The starting design is an 85-residue helical minibinder with a proline-rich opening loop, and it has no well-defined seat on its target, a PIN domain-containing protein from Sutterella. All structures and outcomes here are computed predictions, not assay results.

Target: MPLTERLSSRVAAEALALAGSEPRGVPAVIDTNVVLDLIYWEDPHSEDLRRALEEGRIHALRSGEAVMELAEVLSRPAFTGDEDEAARLAALWCSMSVPVDEEKIREAADIITVQCRDPLDQKFFTLTLAGGAKLLVSKDKLVLKAGRKMKRYGACAFRPEETAARLDALS

Starting binder: PPPPPSAPLTFRGVLQRVLRRFLRLRRRRRAGPDEDQEVFAEAAAEEARRLRDPELRAFAELLLPLSRDEEFFRAFMRHFFGVRA

Folding the sequences together gives this model.
Amino acid sequence: MPLTERLSSRVAAEALALAGSEPRGVPAVIDTNVVLDLIYWEDPHSEDLRRALEEGRIHALRSGEAVMELAEVLSRPAFTGDEDEAARLAALWCSMSVPVDEEKIREAADIITVQCRDPLDQKFFTLTLAGGAKLLVSKDKLVLKAGRKMKRYGACAFRPEETAARLDALS
Amino acid sequence: PPPPPSAPLTFRGVLQRVLRRFLRLRRRRRAGPDEDQEVFAEAAAEEARRLRDPELRAFAELLLPLSRDEEFFRAFMRHFFGVRA
């Protein structure tokens, strides 16, 4: 069997196995605006966060509600203006993140005591509790403010540019 | 305890970079499904050129010949982007 054929089969098997592999690193919740910075704007302030994801030092959690919000925002004229492209970008995010069981999310919503003033952002707090995330990443002042209270659940809220320092502190 | 050392880039990380570049190139060129295999191959080649680790680079480079197998490419894209990849 030719060497190229053997190597191609190995790479195919590895690519599929990696797509289905268990996530590594510290579980994190990342709000929609920061996800946009990671996958659409490629904002340099999010570079440390992107690298931490790529290096397996953290893994992102997702919920159905958060993915739907991401797809909706991506479909707007200010972004893609194209529902198919928005869906592809949302799918990229799903390939970079791990779903949390929706029943766990509903249970967390029933017991969570931390409330964000912006109700549209509450889903990230619920997801943080439901998935046992240690990190909640946001640029939003209201999320960061309410996020201080997430310490009662073992999580901390911080800005994307603080990722390296926060991971070093956890180590 | 001392902080753990920084983790090296992983095979999963390389795959994420290739997929992200693929979508970026696709968007900038307004490419359609007929161009997807070529755009993907270009994304894989560019990411391979950026990698110093020989094993990671070989992984990215080998995505090129795999992307030219239409059955494999469709299954691969369906896995990452759903039924209409």

The first variant, P4W, replaces a binder loop proline whose contacts cannot be assigned. Following this edit, the complex is predicted to be less stable. The binder's placement stays uncertain, so contacts offer no explanation.

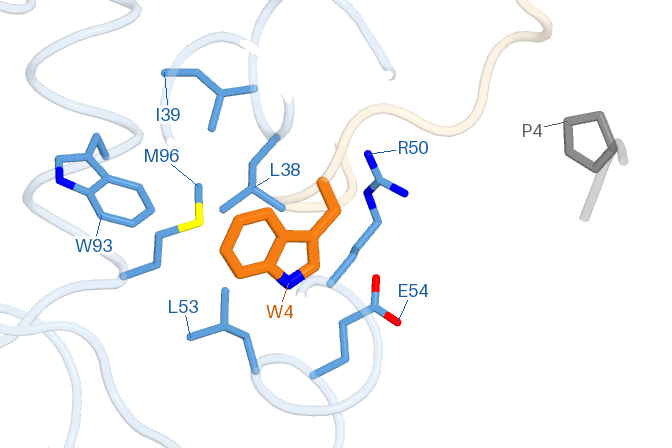
P4W near target Ile39, Glu54 and Met96, with the old binder laid onto the new pose (old side chain gray, new orange, target residues blue). The close-ups each come from a single predicted structure, whose polar contacts are dashed; only those that persist from model to model count as bonds in the text.

P4L and A7L together alter the same unplaced loop of the starting design. There is reason to expect weaker binding. No reliable pose emerges, which suggests that hydrophobic bulk here is not enough to anchor the binder.

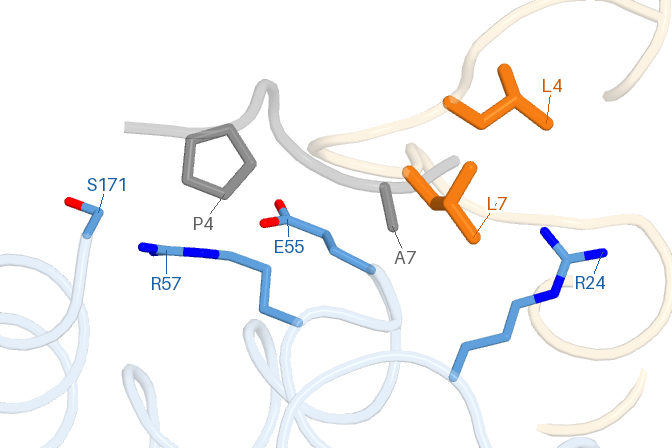
P4L and A7L, with target Arg24, Glu55 and Arg57.

F80V shrinks a phenylalanine in the binder's fourth helix, also without assignable partners. With it installed, the design is expected to bind about equally well. Val80 rests against target Leu18, but the edit is not kept.

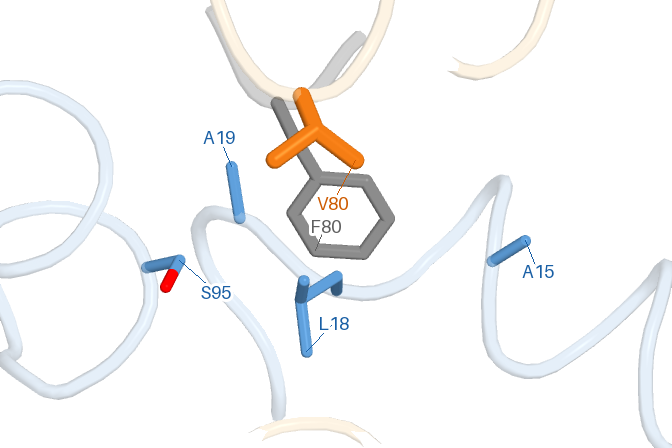
F80V, with target Ala15, Leu18, Ala19 and Ser95.

P8G removes another proline from the unplaced loop. Predicted binding is stronger, and this becomes the running best. The binder now has a defined pose, with Gly8 grazing target Glu55. So light a contact suggests that the benefit lies in backbone freedom, which may let neighbouring residues settle.

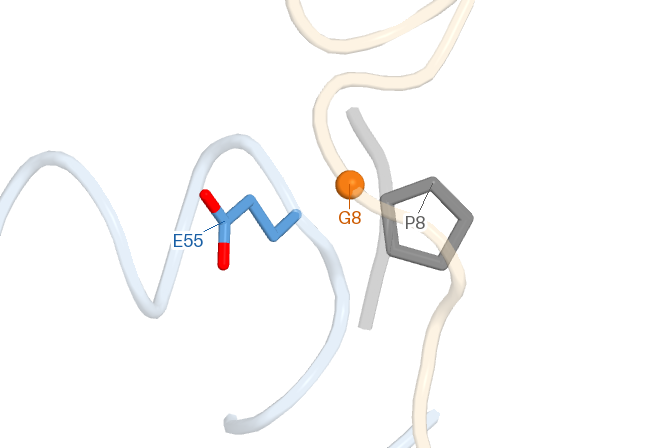
P8G, with target Glu55.

R24M replaces a first-helix arginine that lies against target Glu42 and forms a salt bridge with it. The prediction is a regression from the running best. Methionine only brushes Glu42, the pose shifts, and binder Thr10 and Arg12 lose hydrogen bonds while others form. The charge pair probably helps position the helix.

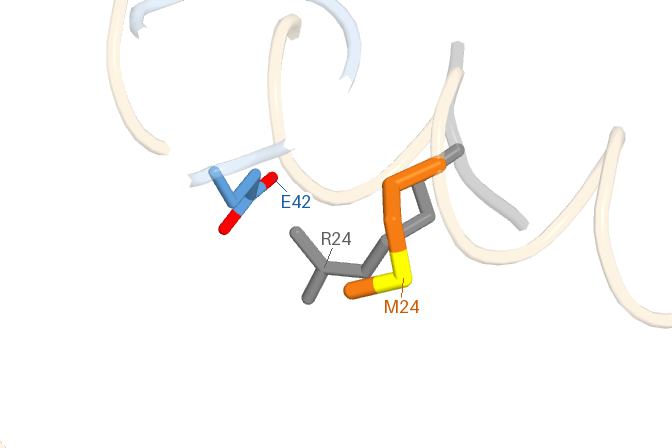
R24M, with target Glu42.

R12N and H79I change binder Arg12, which contacts target Leu18 and hydrogen-bonds to target Ser21, and binder His79, which meets target Ala19. The pair is predicted to be detrimental. In a shifted pose, Asn12 skims target Ser21 and Ser95, and Ile79 skims target Leu18. Looser contact at either position could be responsible.

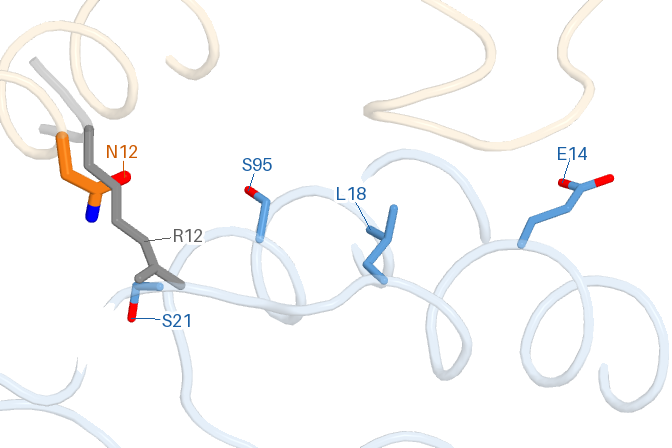
R12N, with target Leu18, Ser21 and Ser95.

F11Y and R12V alter binder Phe11, which has no lasting partner, and the same arginine. Following these edits, the modelled complex is less stable. Tyr11 just reaches target Glu14, Val12 holds no contact, and binder Phe81 leaves target Leu92. Valine lacks arginine's reach and hydrogen-bonding groups, a plausible but unisolated cause.

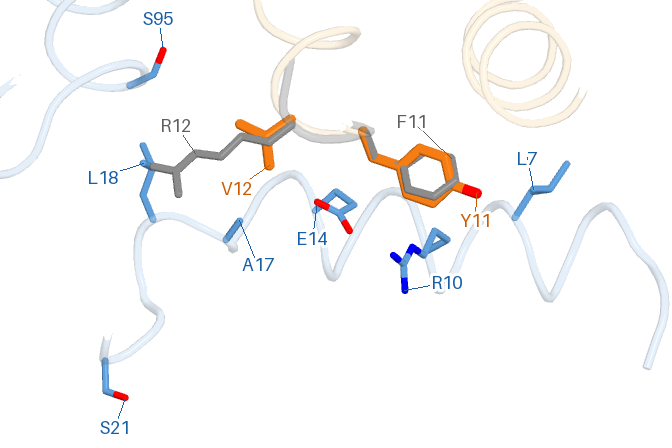
F11Y and R12V, with target Glu14, Leu18 and Ser21.

L19V shortens a first-helix leucine in faint contact with target Leu92. The edit can be expected to weaken binding. Valine sits more fully against Leu92, but the pose shifts and binder Thr10 and Arg12 lose their hydrogen bonds. The local fit seems to come at the expense of the wider interface.

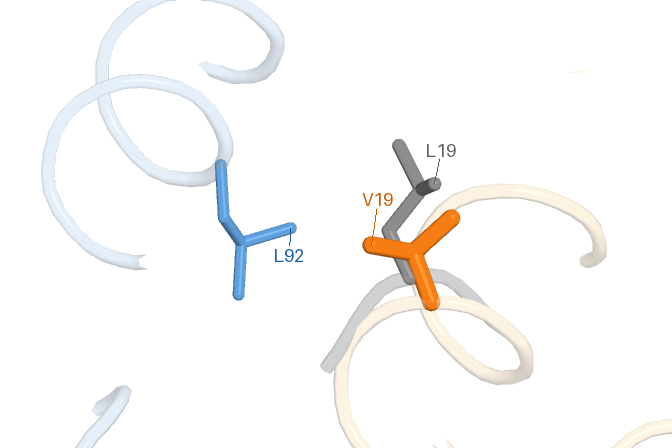
L19V, with target Leu92.

T10W and R12I replace binder Thr10, which hydrogen-bonds to the target's Glu54 backbone and lies against its Glu55, and binder Arg12, the partner of target Leu18 and Ser21. With both installed, the design is predicted to be a far inferior binder. It no longer has a dependable pose, perhaps because both polar anchors disappear at once.

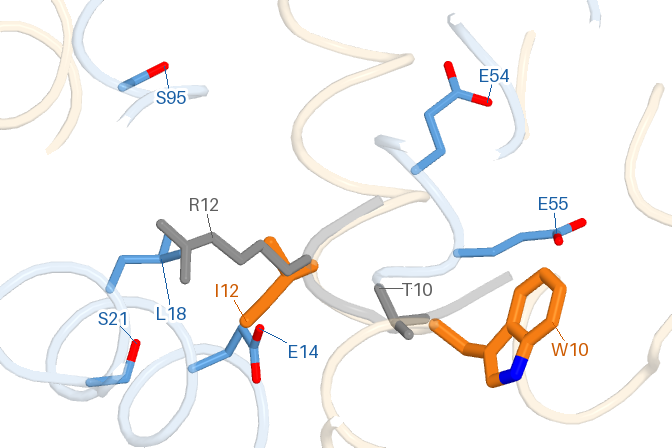
T10W and R12I laid onto the earlier design's pose, with target Leu18, Ser21, Glu54 and Glu55.

Q16W enlarges a first-helix glutamine resting on target Met96. Computed binding is far stronger, and the edit joins P8G in the running best. Trp16 spreads across target Leu53, Glu54, Ser95 and Met96 and hydrogen-bonds to the Ser95 backbone, while binder Leu19 closes on target Leu92. The indole probably suits this site because it buries a broad nonpolar surface while retaining a hydrogen-bond donor.

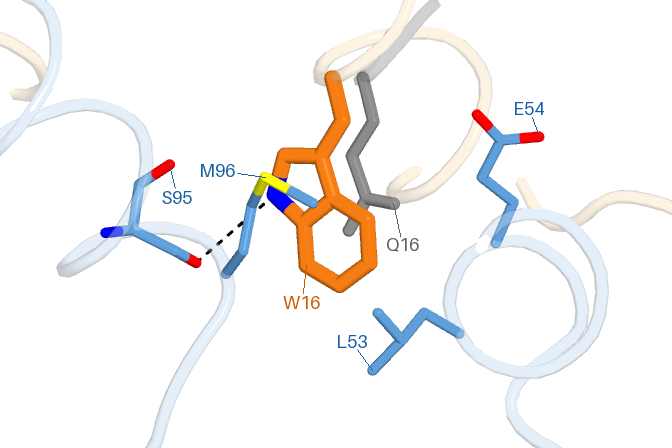
Q16W, with target Leu53, Glu54, Ser95 and Met96.

G8T and T10H return to the binder loop, where Gly8 grazes target Glu55 and Thr10 grips the target's Glu54 backbone through both main chain and side chain. The prediction is a large regression from the running best. Thr8 meets target Leu18, His10 finds no stable partner, and binder Trp16 loses target Ser95. A new salt bridge from binder Arg20 to target Glu42 apparently cannot offset the displaced loop.

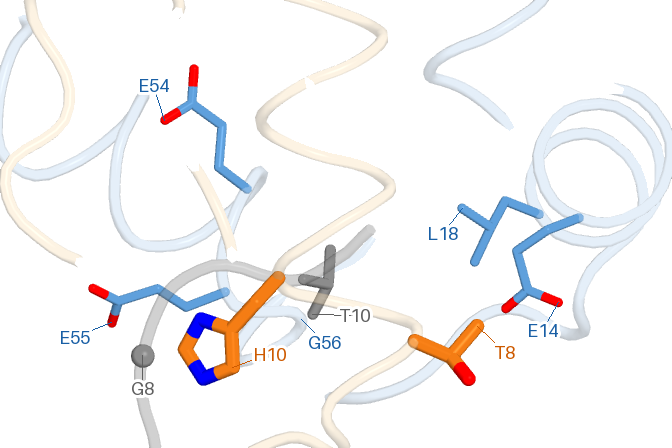
G8T and T10H, with target Leu18, Glu54 and Glu55.

L66M and F80Q change a third-helix leucine without persistent contacts and the phenylalanine that now leans on target Ser95. Together they are predicted to be beneficial, and both are carried forward. Met66 stays unengaged, and Gln80 lightly touches target Ala91 and Ser95. Binder Arg12 gains target Met96 and a hydrogen bond to the Ser95 backbone, binder Trp16 trades Ser95 for target Ile39, and binder Leu19 eases off target Leu92. The gain may come from this reseating of the first helix, and neither edit can be credited alone.

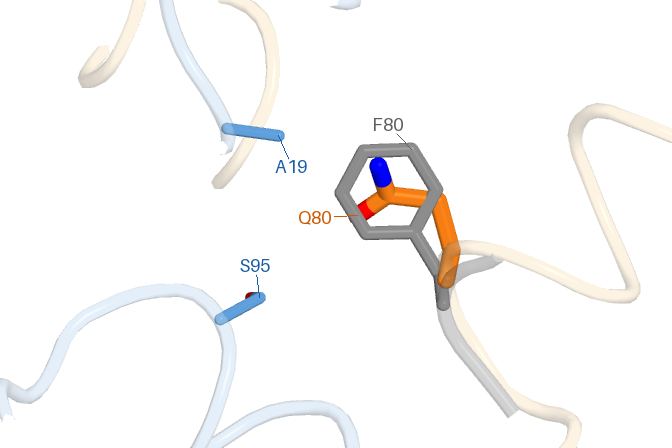
F80Q, with target Ala19 and Ser95.

R12N and G13A replace that arginine, now on target Ser95 and Met96, and the adjacent binder glycine, which skims target Glu54 and Met96. Following these edits, the predicted complex is less stable. Asn12 hydrogen-bonds to the target's Ala19 backbone and Ala13 meets target Glu54, but binder Trp16 loses target Ile39 and Leu92. Either edit might unseat the tryptophan.

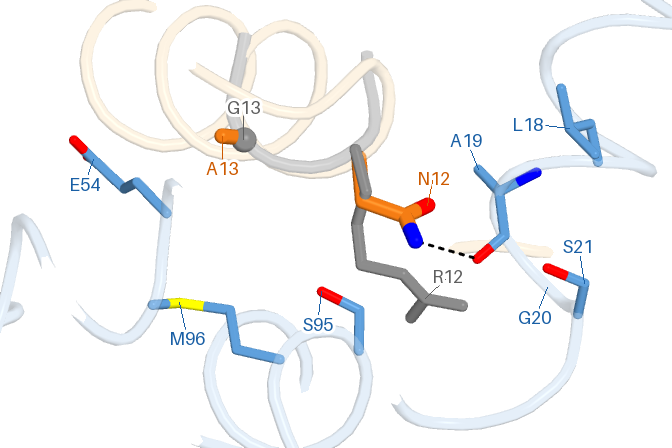
R12N and G13A, with target Ala19, Glu54, Ser95 and Met96.

H79V replaces a fourth-helix histidine that now has no consistent partner. There is reason to expect weaker binding. Val79 finds target Leu16, but binder Arg12 slips off target Met96, and binder Trp16 exchanges target Ile39 and its Leu92 hydrogen bond for target Ser95. The peripheral gain may disturb the centre.

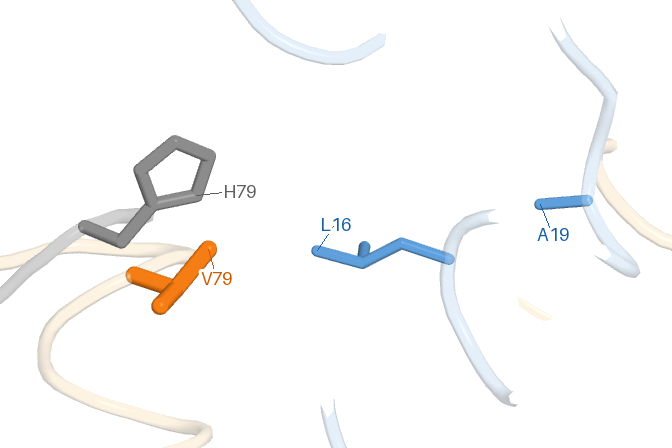
H79V, with target Leu16 and Ala19.

S6K replaces a loop serine hydrogen-bonded to the backbone of target Glu55. With lysine installed, the design is expected to be an inferior binder. Lys6 makes no lasting contact, and binder Arg12 and Trp16 both lose contacts. A short hydroxyl side chain probably fits this backbone site better than a long, flexible one.

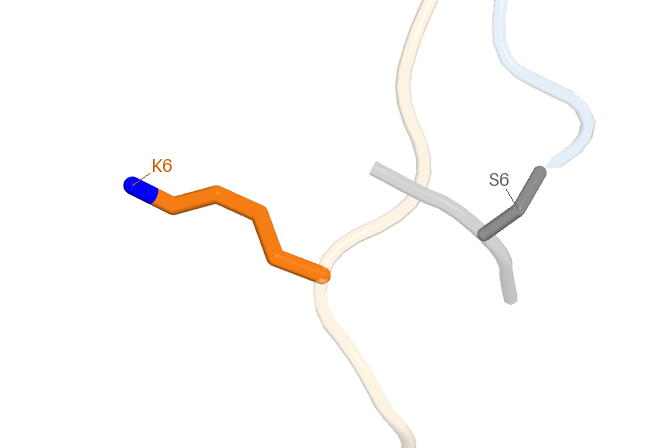
S6K, with the old binder laid onto the new pose and no target residue near enough to draw.

A75P changes a fourth-helix alanine with no sustained target contact. Applied to this binder, it is predicted to be detrimental. Pro75 is likewise unengaged, yet binder Arg12 loses target Ser95 and Met96, and binder Trp16 loses target Ile39. Proline lacks the amide hydrogen a helix uses, and any resulting distortion may reach the interface.

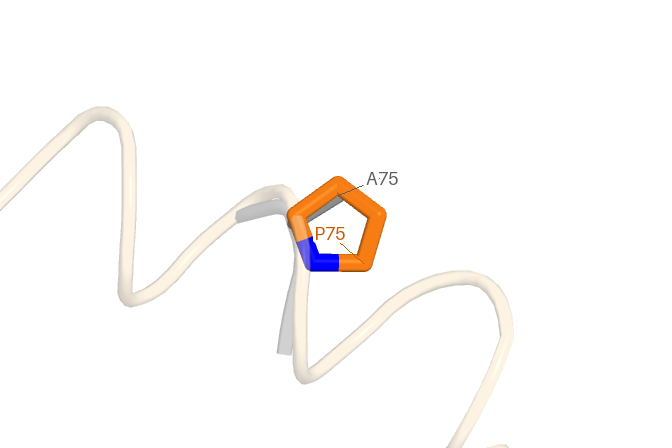
A75P, with no target residue near enough to draw.

The best design overall carries P8G, Q16W, L66M and F80Q. It is predicted to bind far better than the start, through a confidently modelled interface.

Final binder: PPPPPSAGLTFRGVLWRVLRRFLRLRRRRRAGPDEDQEVFAEAAAEEARRLRDPELRAFAELLLPMSRDEEFFRAFMRHQFGVRA

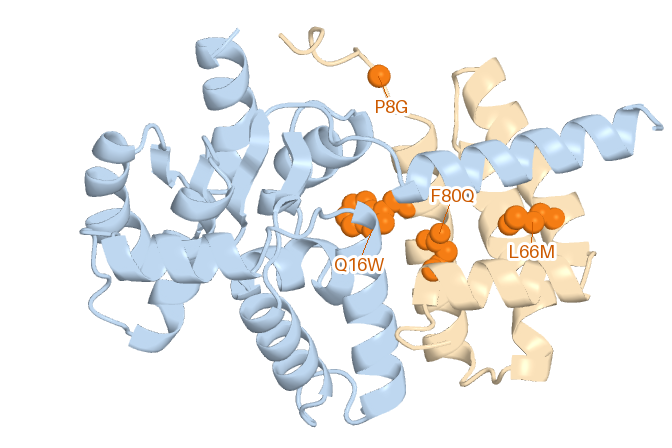
The final complex, with the target pale blue, the binder pale orange and the side chains changed from the start as orange spheres.

The predictions favor an interface built on the binder's first helix. At its centre, position 16 suits a large aromatic with a hydrogen-bond donor: tryptophan covers target Ile39, Glu54, Leu92, Trp93 and Met96 and bonds to the Leu92 backbone. Nonpolar binder residues extend the packing, with Leu23 on target Arg88, Leu89 and Leu92, Phe81 on target Arg88, and Leu62 on target Val11. Long, positive side chains surround the centre. Binder Arg17 and Arg20 pair with target Glu54, Arg24 with target Glu42, and Arg27 with target Glu85, although only position 24 is tested alone. Binder Arg12 reaches target Ser95 and Met96.

In the binder's loop, the predictions favor glycine at position 8 and small hydroxyl residues at 6 and 10, which hydrogen-bond to the target's Glu55 and Glu54 backbone. They disfavor bulky replacements in this loop, loss of the charge at 24, valine at 19, proline at 75 and, in every combination tried, replacement of Arg12. Above all, they argue against a new local contact that displaces the loop or the tryptophan.